# Nanobody variants against rice ORR3

The target is ORR3, a two-component response regulator from Oryza sativa subsp. indica. Its site combines helical surface with a short stretch of strand.

Target sequence: MSTKTVPEPEPHVLAVDDSIVDRTVISRLLRSSKYRVTTVDSGKRALEVLSLDRNVHMIITDYCMPEMTGFDLLKRVKESAELKEIPVVLMSSENSPTRIRRCLEEGAEDFLIKPVRPSDVSRLCNRVIMK

Starting nanobody: QVQLQESGGGLVQAGGSLRLSCAASGRTVRDFATGWYRQAPGKEREFVATIYVKFRIKYADSVKGRFTISRDNAKNTVYLQMNSLKPEDTAVYYCAAGPLGGSRRFDRPEDYDYWGQGTQVTVSS

Computed backbone of the complex, before any changes:
Amino acid sequence: MSTKTVPEPEPHVLAVDDSIVDRTVISRLLRSSKYRVTTVDSGKRALEVLSLDRNVHMIITDYCMPEMTGFDLLKRVKESAELKEIPVVLMSSENSPTRIRRCLEEGAEDFLIKPVRPSDVSRLCNRVIMK
Amino acid sequence: QVQLQESGGGLVQAGGSLRLSCAASGRTVRDFATGWYRQAPGKEREFVATIYVKFRIKYADSVKGRFTISRDNAKNTVYLQMNSLKPEDTAVYYCAAGPLGGSRRFDRPEDYDYWGQGTQVTVSS
Repeated sequence: MSTKTVPEPEPHVLAVDDSIVDRTVISRLLRSSKYRVTTVDSGKRALEVLSLDRNVHMIITDYCMPEMTGFDLLKRVKESAELKEIPVVLMSSENSPTRIRRCLEEGAEDFLIKPVRPSDVSRLCNRVIMK
Repeated sequence: QVQLQESGGGLVQAGGSLRLSCAASGRTVRDFATGWYRQAPGKEREFVATIYVKFRIKYADSVKGRFTISRDNAKNTVYLQMNSLKPEDTAVYYCAAGPLGGSRRFDRPEDYDYWGQGTQVTVSS
């Protein structure tokens, strides 16, 4: 009898951005690349999702958010034994080489300057998710 | 603006060692990726090694175990220590620098914005 390869489930991305406009843009880019996307508007809500759903293959977060920055979120994820293996990518409209370096040194997988382009998403996801 | 100056090339016998230096000016090497490429006559420029951040280093398979890339932030210089040299390592060696992040791969020359002038390495048999 023929054997059927079970398709892998769509990779799941958690997108974190307090801006409705920017959150919508990144969500559309990710979904058009056929990823399952959960969006939240804060780092606190991101941590709530992560506590309930461990099927997150990548976190992409804005850097500048009220109360909990993307950098704070990065540190919380990388300090957690259960979550530290999830790749974290930051986004910012500000191109600061020192900020970019510090994020990468703290374990960020990548750092993207807004506006994020479809080619950025394609290259990132191919490198991070599609191994 | 970043400017890169390679030094340390020369003539060496097979089995010997050389250390290449890439001195940067304008910006600290800590804040960008630095790579080494080489080009033999009649061949395409080929990836040798890159140092991205702290612990993210990559080597071409042909040099792994023989070459070591390192960075000295105080001297704003990146080094390529080349041991167990072979005639096949003969090439002009180029230092390159590019910004961190941005979905870049640093085993591709198009991801580097700044290039040095090159230093000749010749390995005699």

Target helices supply P97, T98, I100, R101, L104, E105, D120, R123, L124 and R127, and the strand supplies D110, F111 and L112. Numbering is sequential along each chain and follows no antibody scheme.

All structures and outcomes here are computed, with nothing measured in an assay. Each mutant is compared with its parent, the best nanobody up to that point.

## CDR3 beside target R123

In the prediction, S103L, written here as S103->L, seems strongly favorable to binding. Serine hydrogen bonds to the backbone of target D120 and rests against R123. Leucine gives up that bond, keeps the backbone hydrogen bonds to target D110 and R123, and nestles among L112, D120, R123 and L124. Covering this partly hydrophobic patch probably explains the gain, although binder D31 also picks up a hydrogen bond to target T98. This mutant becomes the parent.

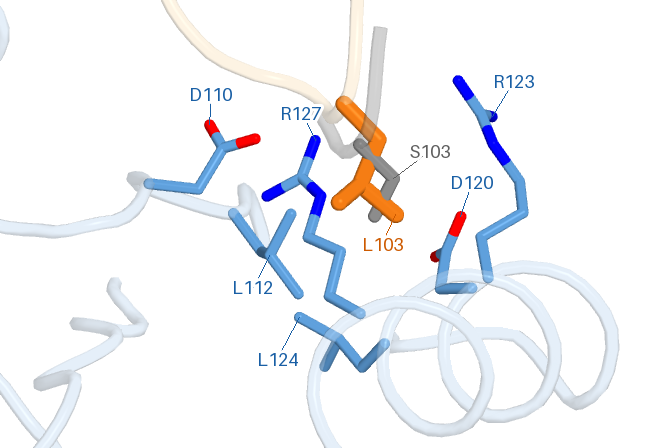
S103->L near target L112, D120, R123 and L124, with the old side chain gray, the new one orange and target residues blue. Each close-up shows one of several predicted models, with close polar atoms joined by dashes; the description keeps to bonds found in a majority of the models.

## CDR1 and CDR2 along target P97 to A108

According to the prediction, the K54->G mutant binds about as well as the parent. Lysine only grazes target E105, and glycine makes no lasting contact, so this side chain appears to contribute little. The parent keeps K54.

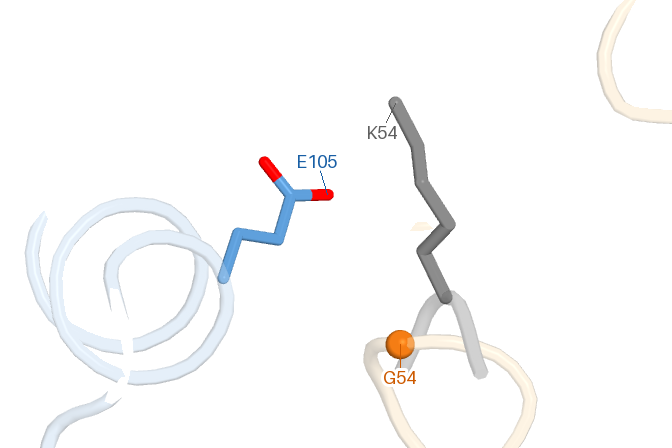
K54->G beside target E105.

For the R56->K mutant, predicted affinity holds steady. Arginine hydrogen bonds to the target backbone at L104 and A108, while lysine has no stable partner. Those bonds may be dispensable, or offset by new contacts from binder R30 to target E105 and binder K54 to target E106. The edit is not kept.

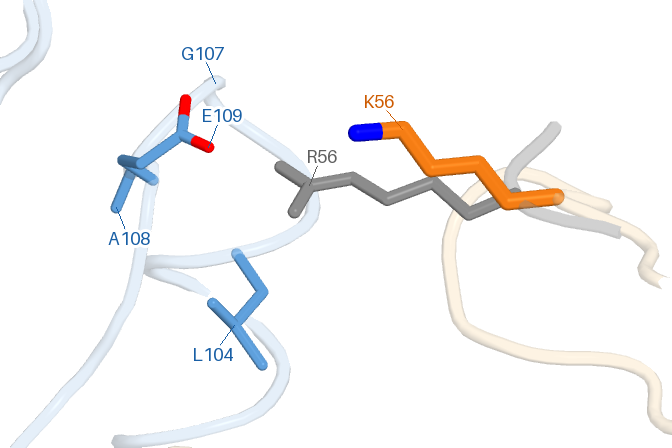
R56->K with target L104, G107, A108 and E109.

Placed in the parent, R30->S seems inconsequential for modelled binding. Arginine lies against target R101, which serine scarcely reaches. Losing that packing may be balanced by relieving repulsion between two positive charges. R30 stays.

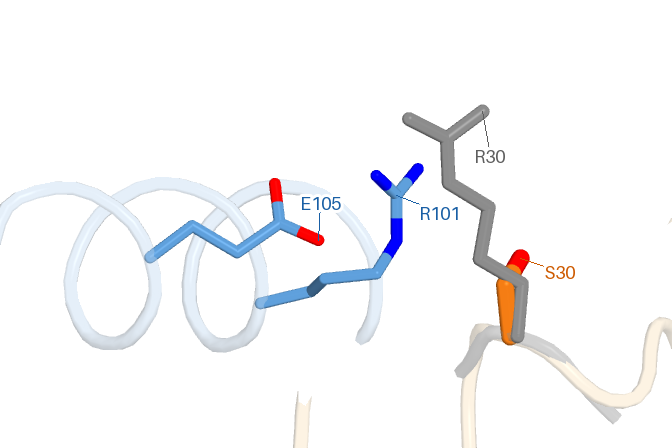
R30->S near target R101 and E105.

The mutant combining F32->Y and I57->T is predicted to bind better than the parent. Neither old residue has a steady target contact; the tyrosine brushes target P97, and the threonine remains unengaged. Binder D31 gains packing against target T98, while binder R56 loses its bond to target L104. These small shifts do not clearly explain the gain, and neither edit can be credited alone. Both carry forward.

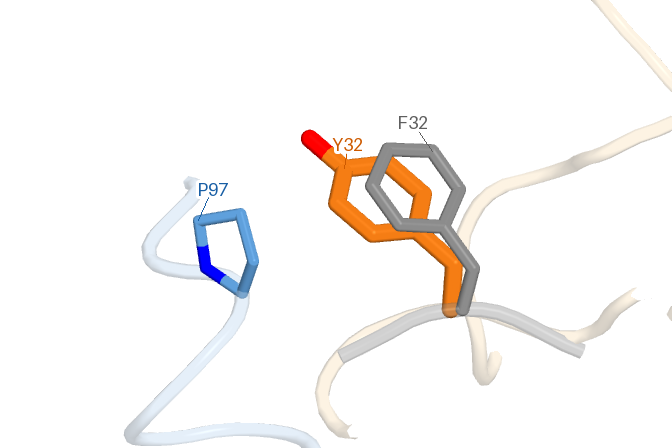
F32->Y beside target P97.

## In and around CDR3

For the L103->D mutant, computed affinity declines sharply. Leucine sits among target L112, D120, R123 and L124, whereas the aspartate mutant cannot be placed reliably on the target. A carboxylate plausibly suits neither the target's leucines nor its acidic D110 and D120. The parent keeps L103.

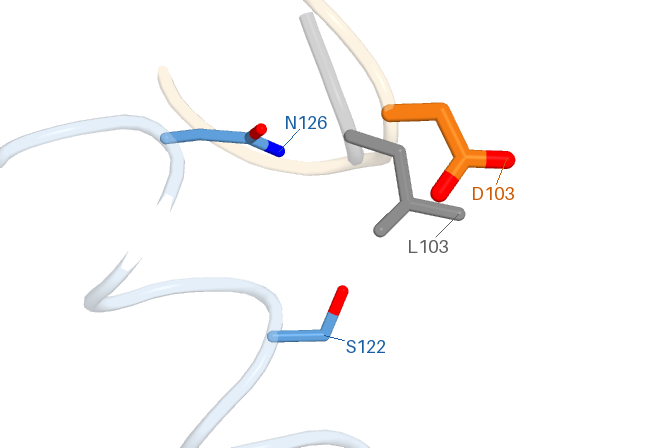
L103->D with target S122 and N126, the old binder superimposed on the new pose.

Together, R27->V and L103->Y appear highly unfavorable to predicted binding. Binder position 27 has no stable contact before or after. At 103, tyrosine retains only the packing against target R123, losing leucine's other partners and its backbone hydrogen bonds. That suggests a poorly fitting ring, though this pair does not separate the edits. Neither is kept.

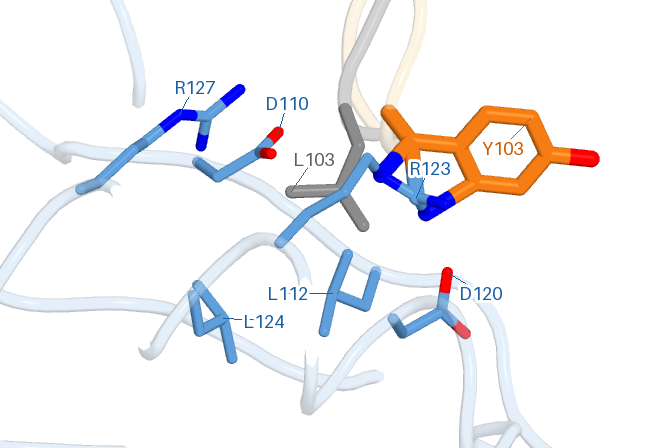
L103->Y among target D110, L112, D120, R123 and L124.

According to the prediction, the F106->Y mutant binds better than the parent. Neither ring makes steady contact with the target, so the contacts do not explain the result. The added hydroxyl might influence the shape of CDR3. This mutant becomes the parent.

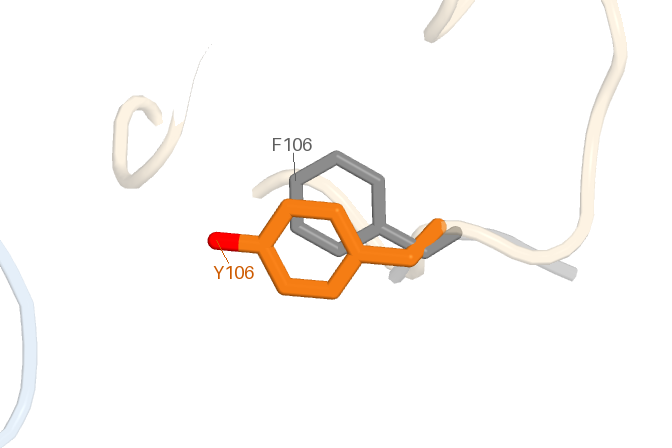
F106->Y, with no target residue near enough to draw.

## CDR1 and CDR2 at target P97, R101 and E105

For the K54->Y mutant, predicted affinity falls steeply. Lysine in this parent leans on target E105, as does tyrosine. Elsewhere, binder R30 loses the salt bridge it now makes with target E105, and binder L103 loses its backbone bond to target R123. Since glycine is tolerated here in an earlier parent, ring bulk is a likelier cause than lost charge. K54 stays.

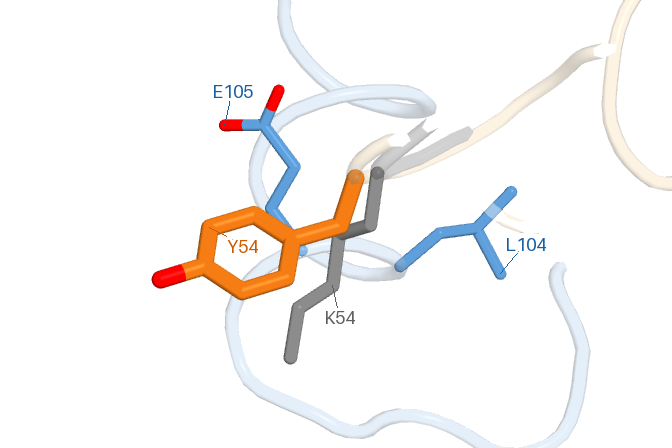
K54->Y beside target L104 and E105.

In the model, Y32->K seems unfavorable to binding. The parent's tyrosine rests on target P97, a contact lysine does not replace, and the bridge from binder R30 to target E105 disappears. An aromatic face probably suits proline better than a flexible, charged chain does. The edit is dropped.

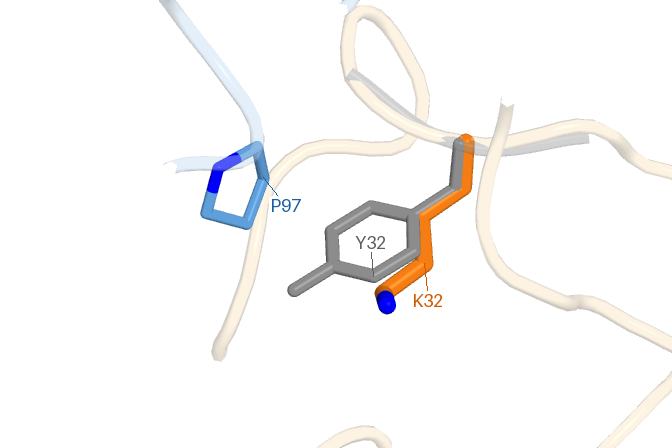
Y32->K next to target P97.

The D31->Y mutant is predicted to bind far worse than the parent. Aspartate touches target P97 and T98, hydrogen bonds to T98 and forms a salt bridge with R101. With tyrosine, no dependable pose emerges. A large neutral ring cannot supply the salt bridge and may crowd the helix. The parent keeps D31.

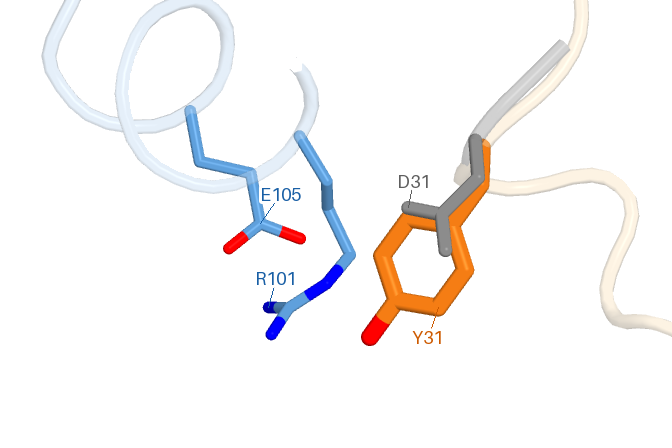
D31->Y with target R101 and E105, the old binder overlaid on the new pose.

## CDR3 positions 100 to 103 and the neighboring loops

With R30->S and L100->Y together, expected affinity declines greatly. Serine gives up the bridge to target E105 and most contact with target R101. Tyrosine meets target R101 and L104 as leucine does, but binder V53 loses its packing against target E105. The earlier tolerance of R30->S casts suspicion on the ring, but that earlier parent lacks the bridge, so either edit may contribute. Both are discarded.

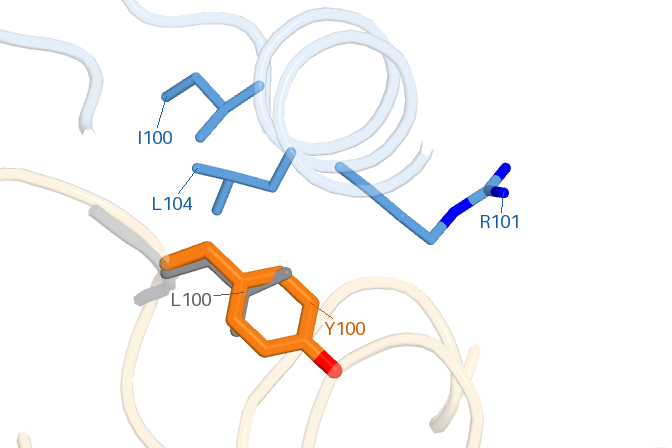
L100->Y near target I100, R101 and L104.

The pair V53->G and G101->L looks very unfavorable to modelled binding. In the parent, valine lies against target L104 and E105, and binder G101 skims target I100, L104, D110 and F111. The mutant's placement is uncertain. Removing valine's packing, forcing a side chain into glycine's narrow space, or both could be responsible. The parent is unchanged.

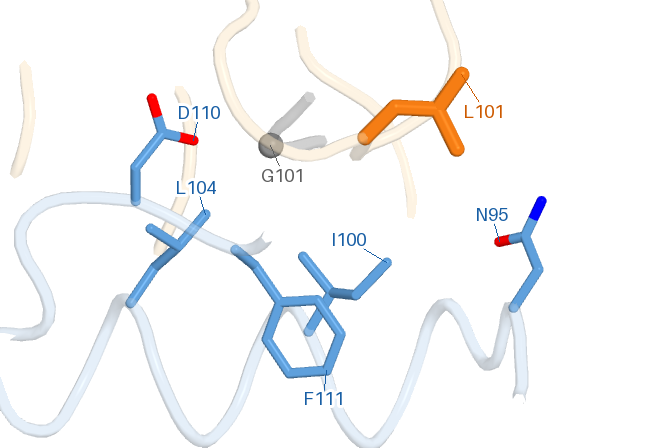
G101->L among target I100, L104, D110 and F111.

According to the prediction, the mutant with L103->Y alone binds far worse than the parent. Tyrosine keeps the backbone bond to target D110, hydrogen bonds to the backbone of R123 and lies against R123 and R127, but loses L112, D120 and L124. The edit is thus costly even without R27->V, probably because the ring cannot settle where leucine does. L103 stays.

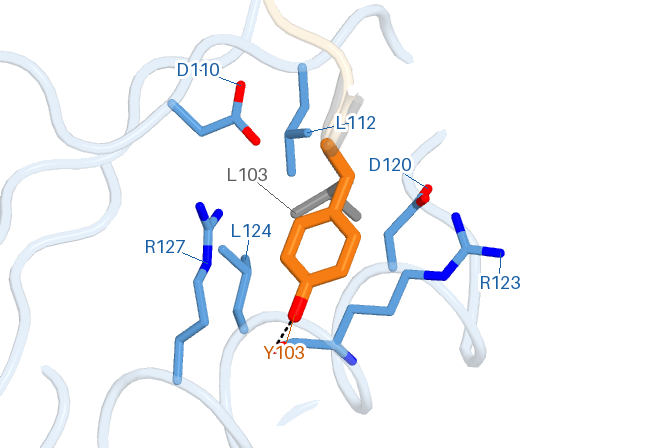
L103->Y with target D110, L112, D120, R123, L124 and R127.

## The whole interface

The best design carries F32->Y, I57->T, S103->L and F106->Y. It has a confidently modelled interface and is predicted to bind far better than the start.

Final nanobody: QVQLQESGGGLVQAGGSLRLSCAASGRTVRDYATGWYRQAPGKEREFVATIYVKFRTKYADSVKGRFTISRDNAKNTVYLQMNSLKPEDTAVYYCAAGPLGGLRRYDRPEDYDYWGQGTQVTVSS

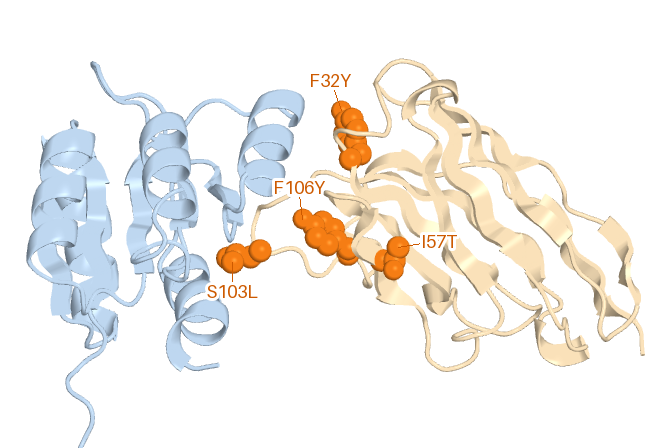
The final complex, with the target pale blue, the binder pale orange and side chains that differ from the start as orange spheres.

The predictions favor leucine at binder position 103, against target L112 and L124, and a small acidic side chain at 31, paired with target T98 and R101. The favored design also keeps aliphatic binder residues V53 and L100 against target L104, and binder glycines 101 and 102 by the target strand, where the backbone of 102 bonds to D110 and F111. Tyrosine at binder 32, alongside threonine at 57, is favored, as is tyrosine at 106, though the reasons are less clear.

Binder positions 30, 54 and 56 tolerate serine, glycine and lysine respectively in an early parent. The predictions argue against tyrosine at 31, 54 or 103, aspartate at 103, lysine at 32, and the pairs R30->S with L100->Y and V53->G with G101->L.